Side-chain swaps in a nanobody against an LprI-like domain

The starting design is a nanobody of 114 residues, modelled against a helical face of its target, a lysozyme inhibitor LprI-like N-terminal domain-containing protein from Alphaproteobacteria. All structures and outcomes here are computational predictions, and none has been measured.

Target sequence: MFALILVGSLLASSQVKPSSQAEVRDICSLQNFSQVAFGNCLKAYVGESATRLATAERDAVARIENWDEDVRYRAQARGALATSNAEFLRFRARECGFASALAGGSIGTAREHWQLACVYELNISRAASLDGFVAGLPQRGS

Starting nanobody: QVQLVESGGGLVQVGGSLRLSCVVSGSSFDAFLWGWYRQAPGKRREMVADIGYLGSTHYAGSVKGRFTISRDNAKKTSYLQMNNVKPEDTGVYYCRLDSLGLYWGQGTQVTVSS

Residues are numbered sequentially along each chain, with no antibody numbering scheme. The nanobody's CDR1 loop lies over target K43, V46, G47 and L116. CDR2 stretches from target K43 to R58, which the framework's M47 also touches, and CDR3 reaches target L89, R92 and the stretch from Q115 to V119. Each variant is made from, and compared with, the best design so far, called the template.

1. What does H58K do in CDR2, where the histidine rests against target R58 and hydrogen-bonds to it? The variant ranks lower. The lysine finds a hydrogen bond to target T55, but it brings a positive charge close to R58, probably replacing a favorable contact with repulsion.

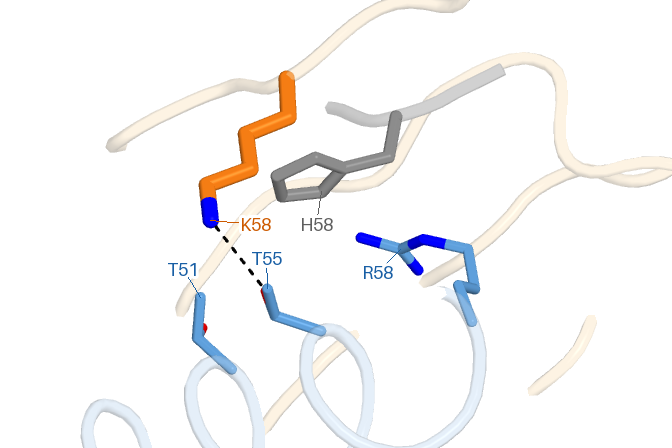
H58K beside target T51, T55 and R58, with the old side chain gray, the new one orange and target residues blue. These views use one predicted model apiece and draw its polar contacts as dashes; some don't hold up in repeat predictions, and the text doesn't count them.

2. How does Y53A fare, trimming a CDR2 ring that lies across target K43, A44 and G47? It is expected to reduce affinity sharply, and the binder cannot be placed reliably. The small target residues probably leave a flat patch that a ring can cover and a methyl group cannot.

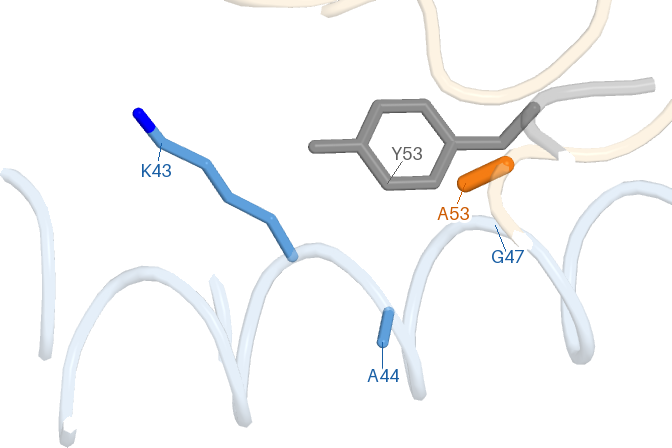
Y53A with target K43, A44 and G47.

3. In CDR3, L100 nestles against target Q115, L116 and V119, so what follows from L100K? This variant ranks far lower, with no dependable binding pose. That largely nonpolar patch likely suits leucine better than a charged group that prefers water.

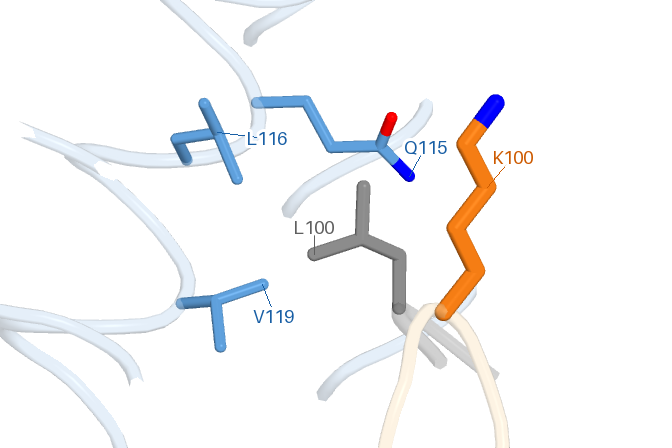
L100K with target Q115, L116 and V119.

4. What about L102Q, at a CDR3 leucine that leans on target L89? The swap is expected to enhance affinity, and it enters the template. Glutamine keeps the L89 contact, while binder L33 now meets target A50. The position evidently tolerates a polar tip, though the contacts do not clearly explain the gain.

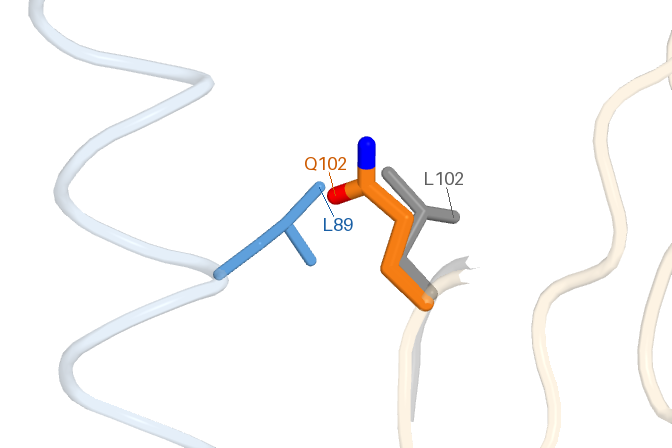
L102Q next to target L89.

5. What happens when F32Y adds a hydroxyl to the CDR1 ring seated among target K43, V46, G47 and L116? The rank hardly moves, and the template keeps phenylalanine. Tyrosine holds these contacts except G47, and the pose shifts. Binder D50 trades its salt bridge with target R58 for a hydrogen bond to T51, and binder Y53 gains one to N40 while leaving A44, so gains and losses may cancel.

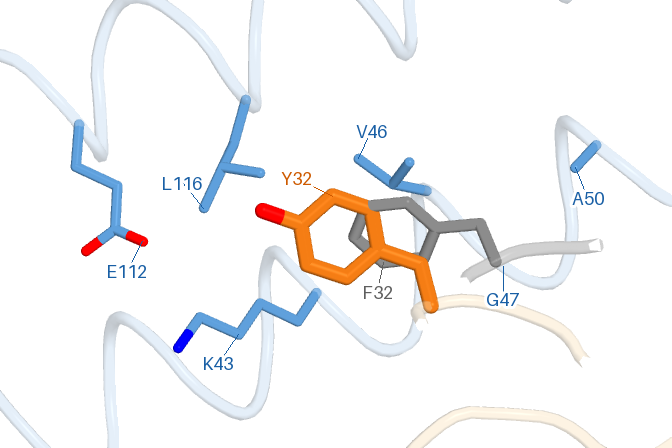
F32Y among target K43, V46, G47, A50, E112 and L116.

6. With Q102 in place and the histidine still bonded to target R58, how does H58K compare? Again it ranks lower. As before, lysine bonds to target T55 but sits near R58, and binder Y53 slips off target G47. Charge repulsion remains the likely cost.

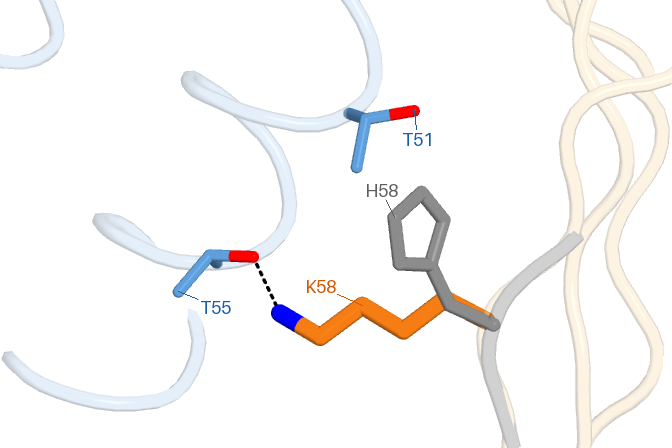
H58K near target T51 and T55, with the old binder laid onto the new pose.

7. CDR3's D98 forms a salt bridge with target R92, so what does D98Y bring? A large drop in affinity is expected. The ring settles on target A50 and the salt bridge disappears, as do binder Y53's contact with target G47 and H58's packing against R58. A neutral ring seems a poor substitute for a charge pair here.

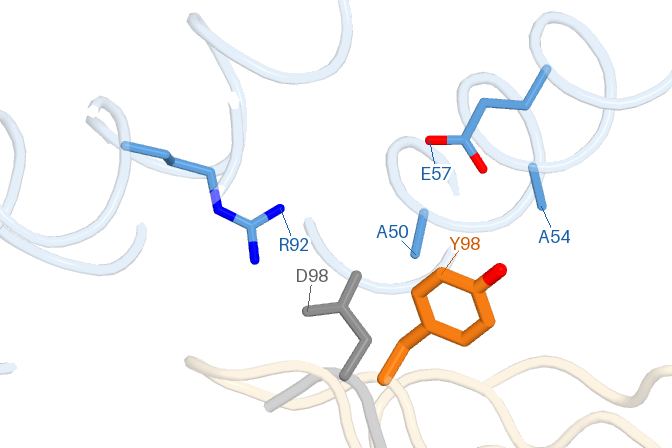
D98Y with target A50, A54, E57 and R92.

8. What comes of S56D, at a CDR2 serine that only grazes target T51? It ranks much lower. Aspartate likewise just brushes T51, but the pose shifts and the framework's R44 loses contact with target R78. The local contacts do not explain so large a loss.

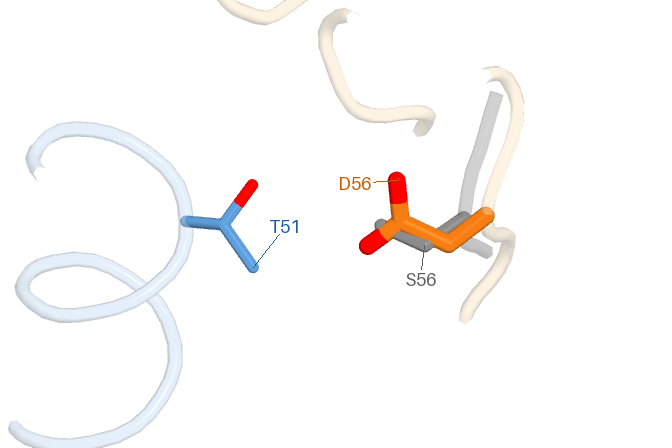
S56D beside target T51.

9. How does L100T fare, now that the leucine rests on target Q115 and L116? The swap is expected to reduce affinity greatly. Threonine only skims target R92, A93 and Q115. Taken with the lysine result, this suggests that the position needs both reach and nonpolar character.

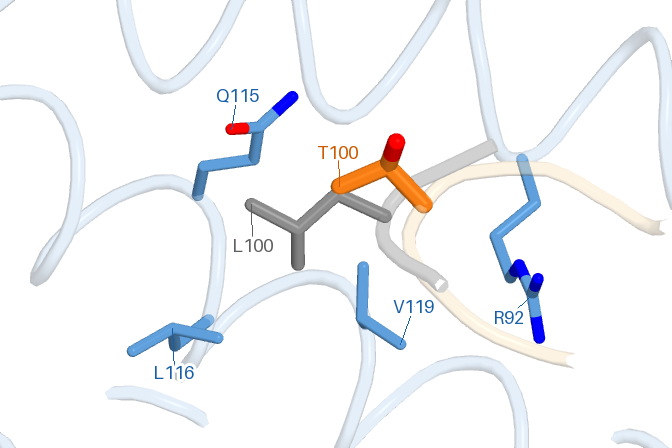
L100T with target R92, Q115, L116 and V119.

10. Binder R96 in CDR3 pairs with target E57, so what is the effect of R96K, which keeps the charge? Predicted affinity is essentially unchanged, and arginine stays. Lysine makes no consistent contact with the target, which suggests that this particular salt bridge contributes little.

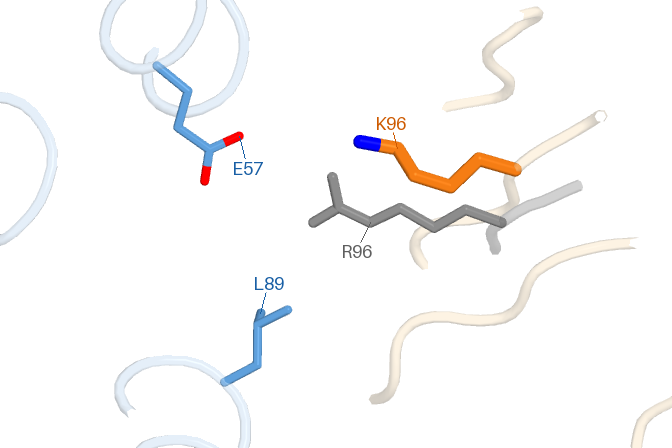
R96K with target E57 and L89.

11. What does D30Y do in CDR1, where the aspartate forms a salt bridge with target K43 but also lies near the negative E112? The variant falls far below the template in rank. Tyrosine lies against both residues and hydrogen-bonds to E112, while binder L33 leaves target A50. The lost charge pair probably outweighs the added contact and the relief from repulsion.

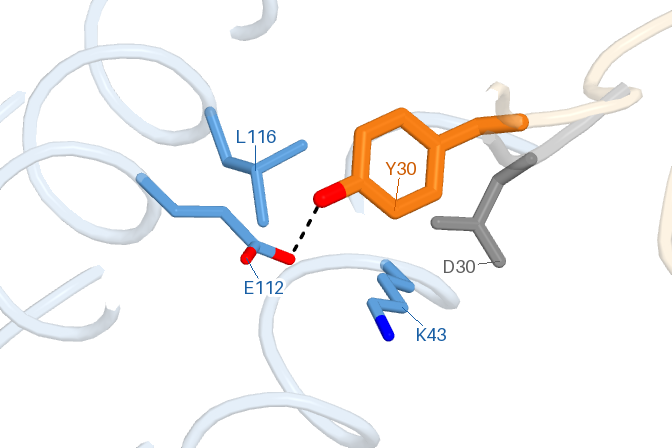
D30Y with target K43, E112 and L116.

12. What if D98R reverses the charge of the residue paired with target R92? This variant ranks higher and becomes the template. Arginine lies along target A54 and forms a salt bridge with E57, so the position seems well served by a charge that can reach a partner. Elsewhere, the backbone of binder L100 bonds to target R92, F32 leaves target L116, and H58 lets go of target R58.

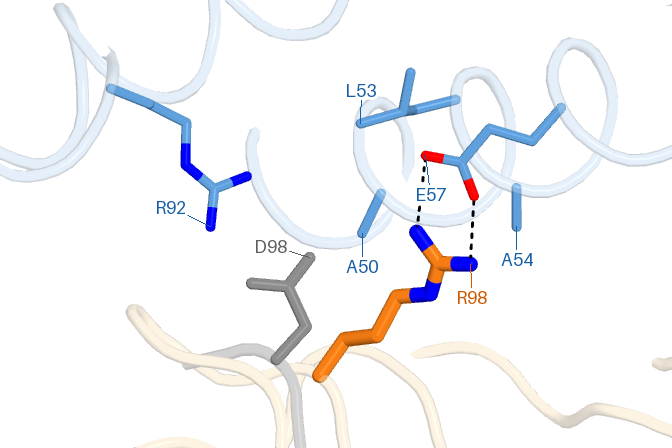
D98R among target A50, L53, A54, E57 and R92.

13. With that arginine on target A54 and E57, what does R98H do? It is expected to reduce affinity substantially. Histidine rests on target A50, as tyrosine did, and makes no salt bridge, a loss that new hydrogen bonds from CDR2 apparently cannot offset. Shorter and mostly uncharged, it is probably unable to pair with E57.

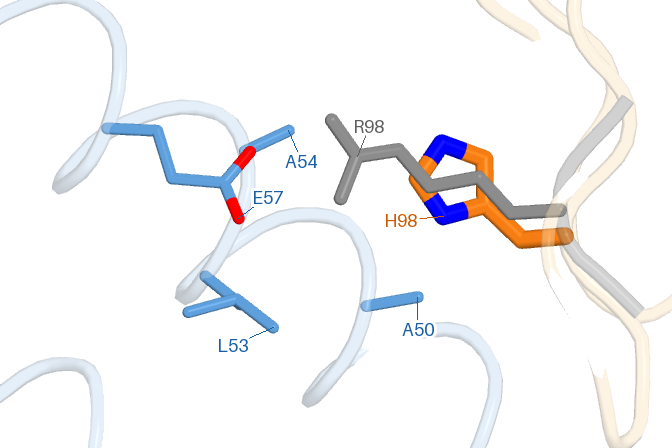
R98H with target A50, L53, A54 and E57.

14. How does L33I compare with the CDR1 leucine that sits against target A50? The isomer ranks lower. It still touches A50, and binder H58 and L100 gain contacts, though the framework's M47 loses target R58. Branching nearer the backbone may fit less well, but the contacts do not settle the cause.

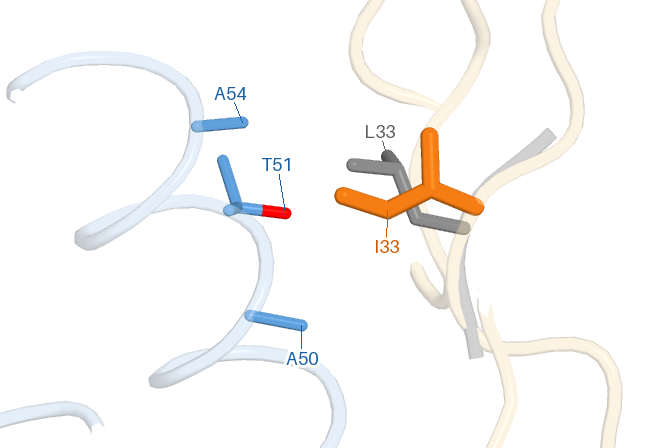
L33I with target A50, T51 and A54.

15. What happens when G52N gives a side chain to a CDR2 glycine that scarcely reaches target T51? Affinity is expected to be enhanced, and the template takes the swap. Asparagine rests on target G47 and hydrogen-bonds to E48 and T51, while binder F32 and L100 regain target L116 and Q115, respectively. The amide appears to fill unused space beside polar partners.

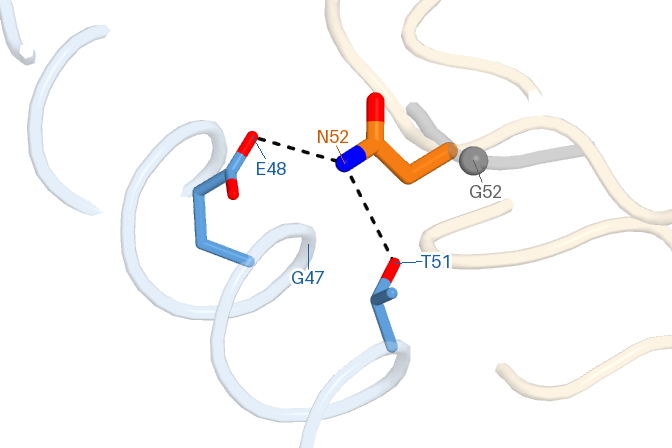
G52N with target G47, E48 and T51.

16. Binder H58 now makes only glancing contact with target T51, so how does H58K fare in this setting? It ranks about level with the template, which keeps histidine. Lysine leans on T51 without crowding target R58, and binder N52 loses target G47. With no bond to R58 left to lose and no close like charge, the earlier penalty seems to lift.

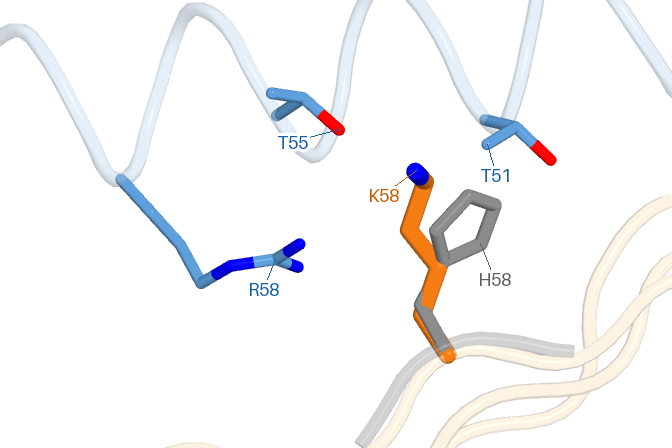
H58K with target T51, T55 and R58.

17. What does L33S do, putting a small polar residue where leucine meets target A50? It ranks far lower, and no trustworthy pose emerges. Serine probably leaves the alanine uncovered. Together with the isoleucine result, this suggests that both nonpolar bulk and shape matter here.

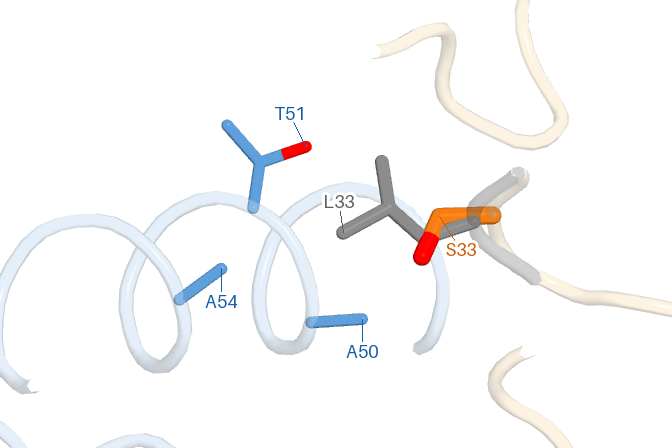
L33S near target A50, T51 and A54, with the variant laid onto the earlier design's pose.

The best design overall carries G52N/D98R/L102Q. It ranks far higher than the starting nanobody, and its interface is predicted with confidence.

Final nanobody: QVQLVESGGGLVQVGGSLRLSCVVSGSSFDAFLWGWYRQAPGKRREMVADINYLGSTHYAGSVKGRFTISRDNAKKTSYLQMNNVKPEDTGVYYCRLRSLGQYWGQGTQVTVSS

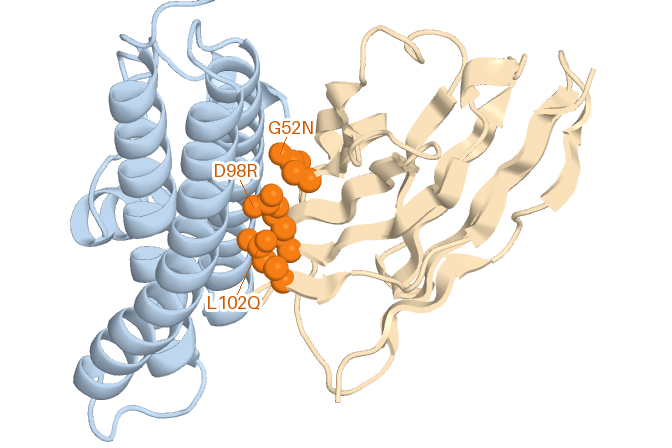
The whole final complex, with the target pale blue, the binder pale orange and the side chains that differ from the start as orange spheres.

The predictions favor a binder that covers this target's small helical residues closely. That means a ring at binder position 53 over target K43 and A44, phenylalanine or tyrosine at 32 against target V46 and L116, leucine at 33 on target A50, and leucine at 100 beside target Q115. Around these, they favor well-matched polar groups: aspartate at 30 for target K43, asparagine at 52 for target E48 and T51, and arginine at 98 for target E57. Glutamine is preferred to leucine at 102, while position 96 accepts arginine or lysine.

The predictions disfavor shrinking the side chains at binder positions 33, 53 or 100, even reshaping 33 to isoleucine, and trading the charge at 30 or 98 for a ring. They also argue against aspartate at 56, lysine at 100, and lysine at 58 whenever it would sit close to target R58.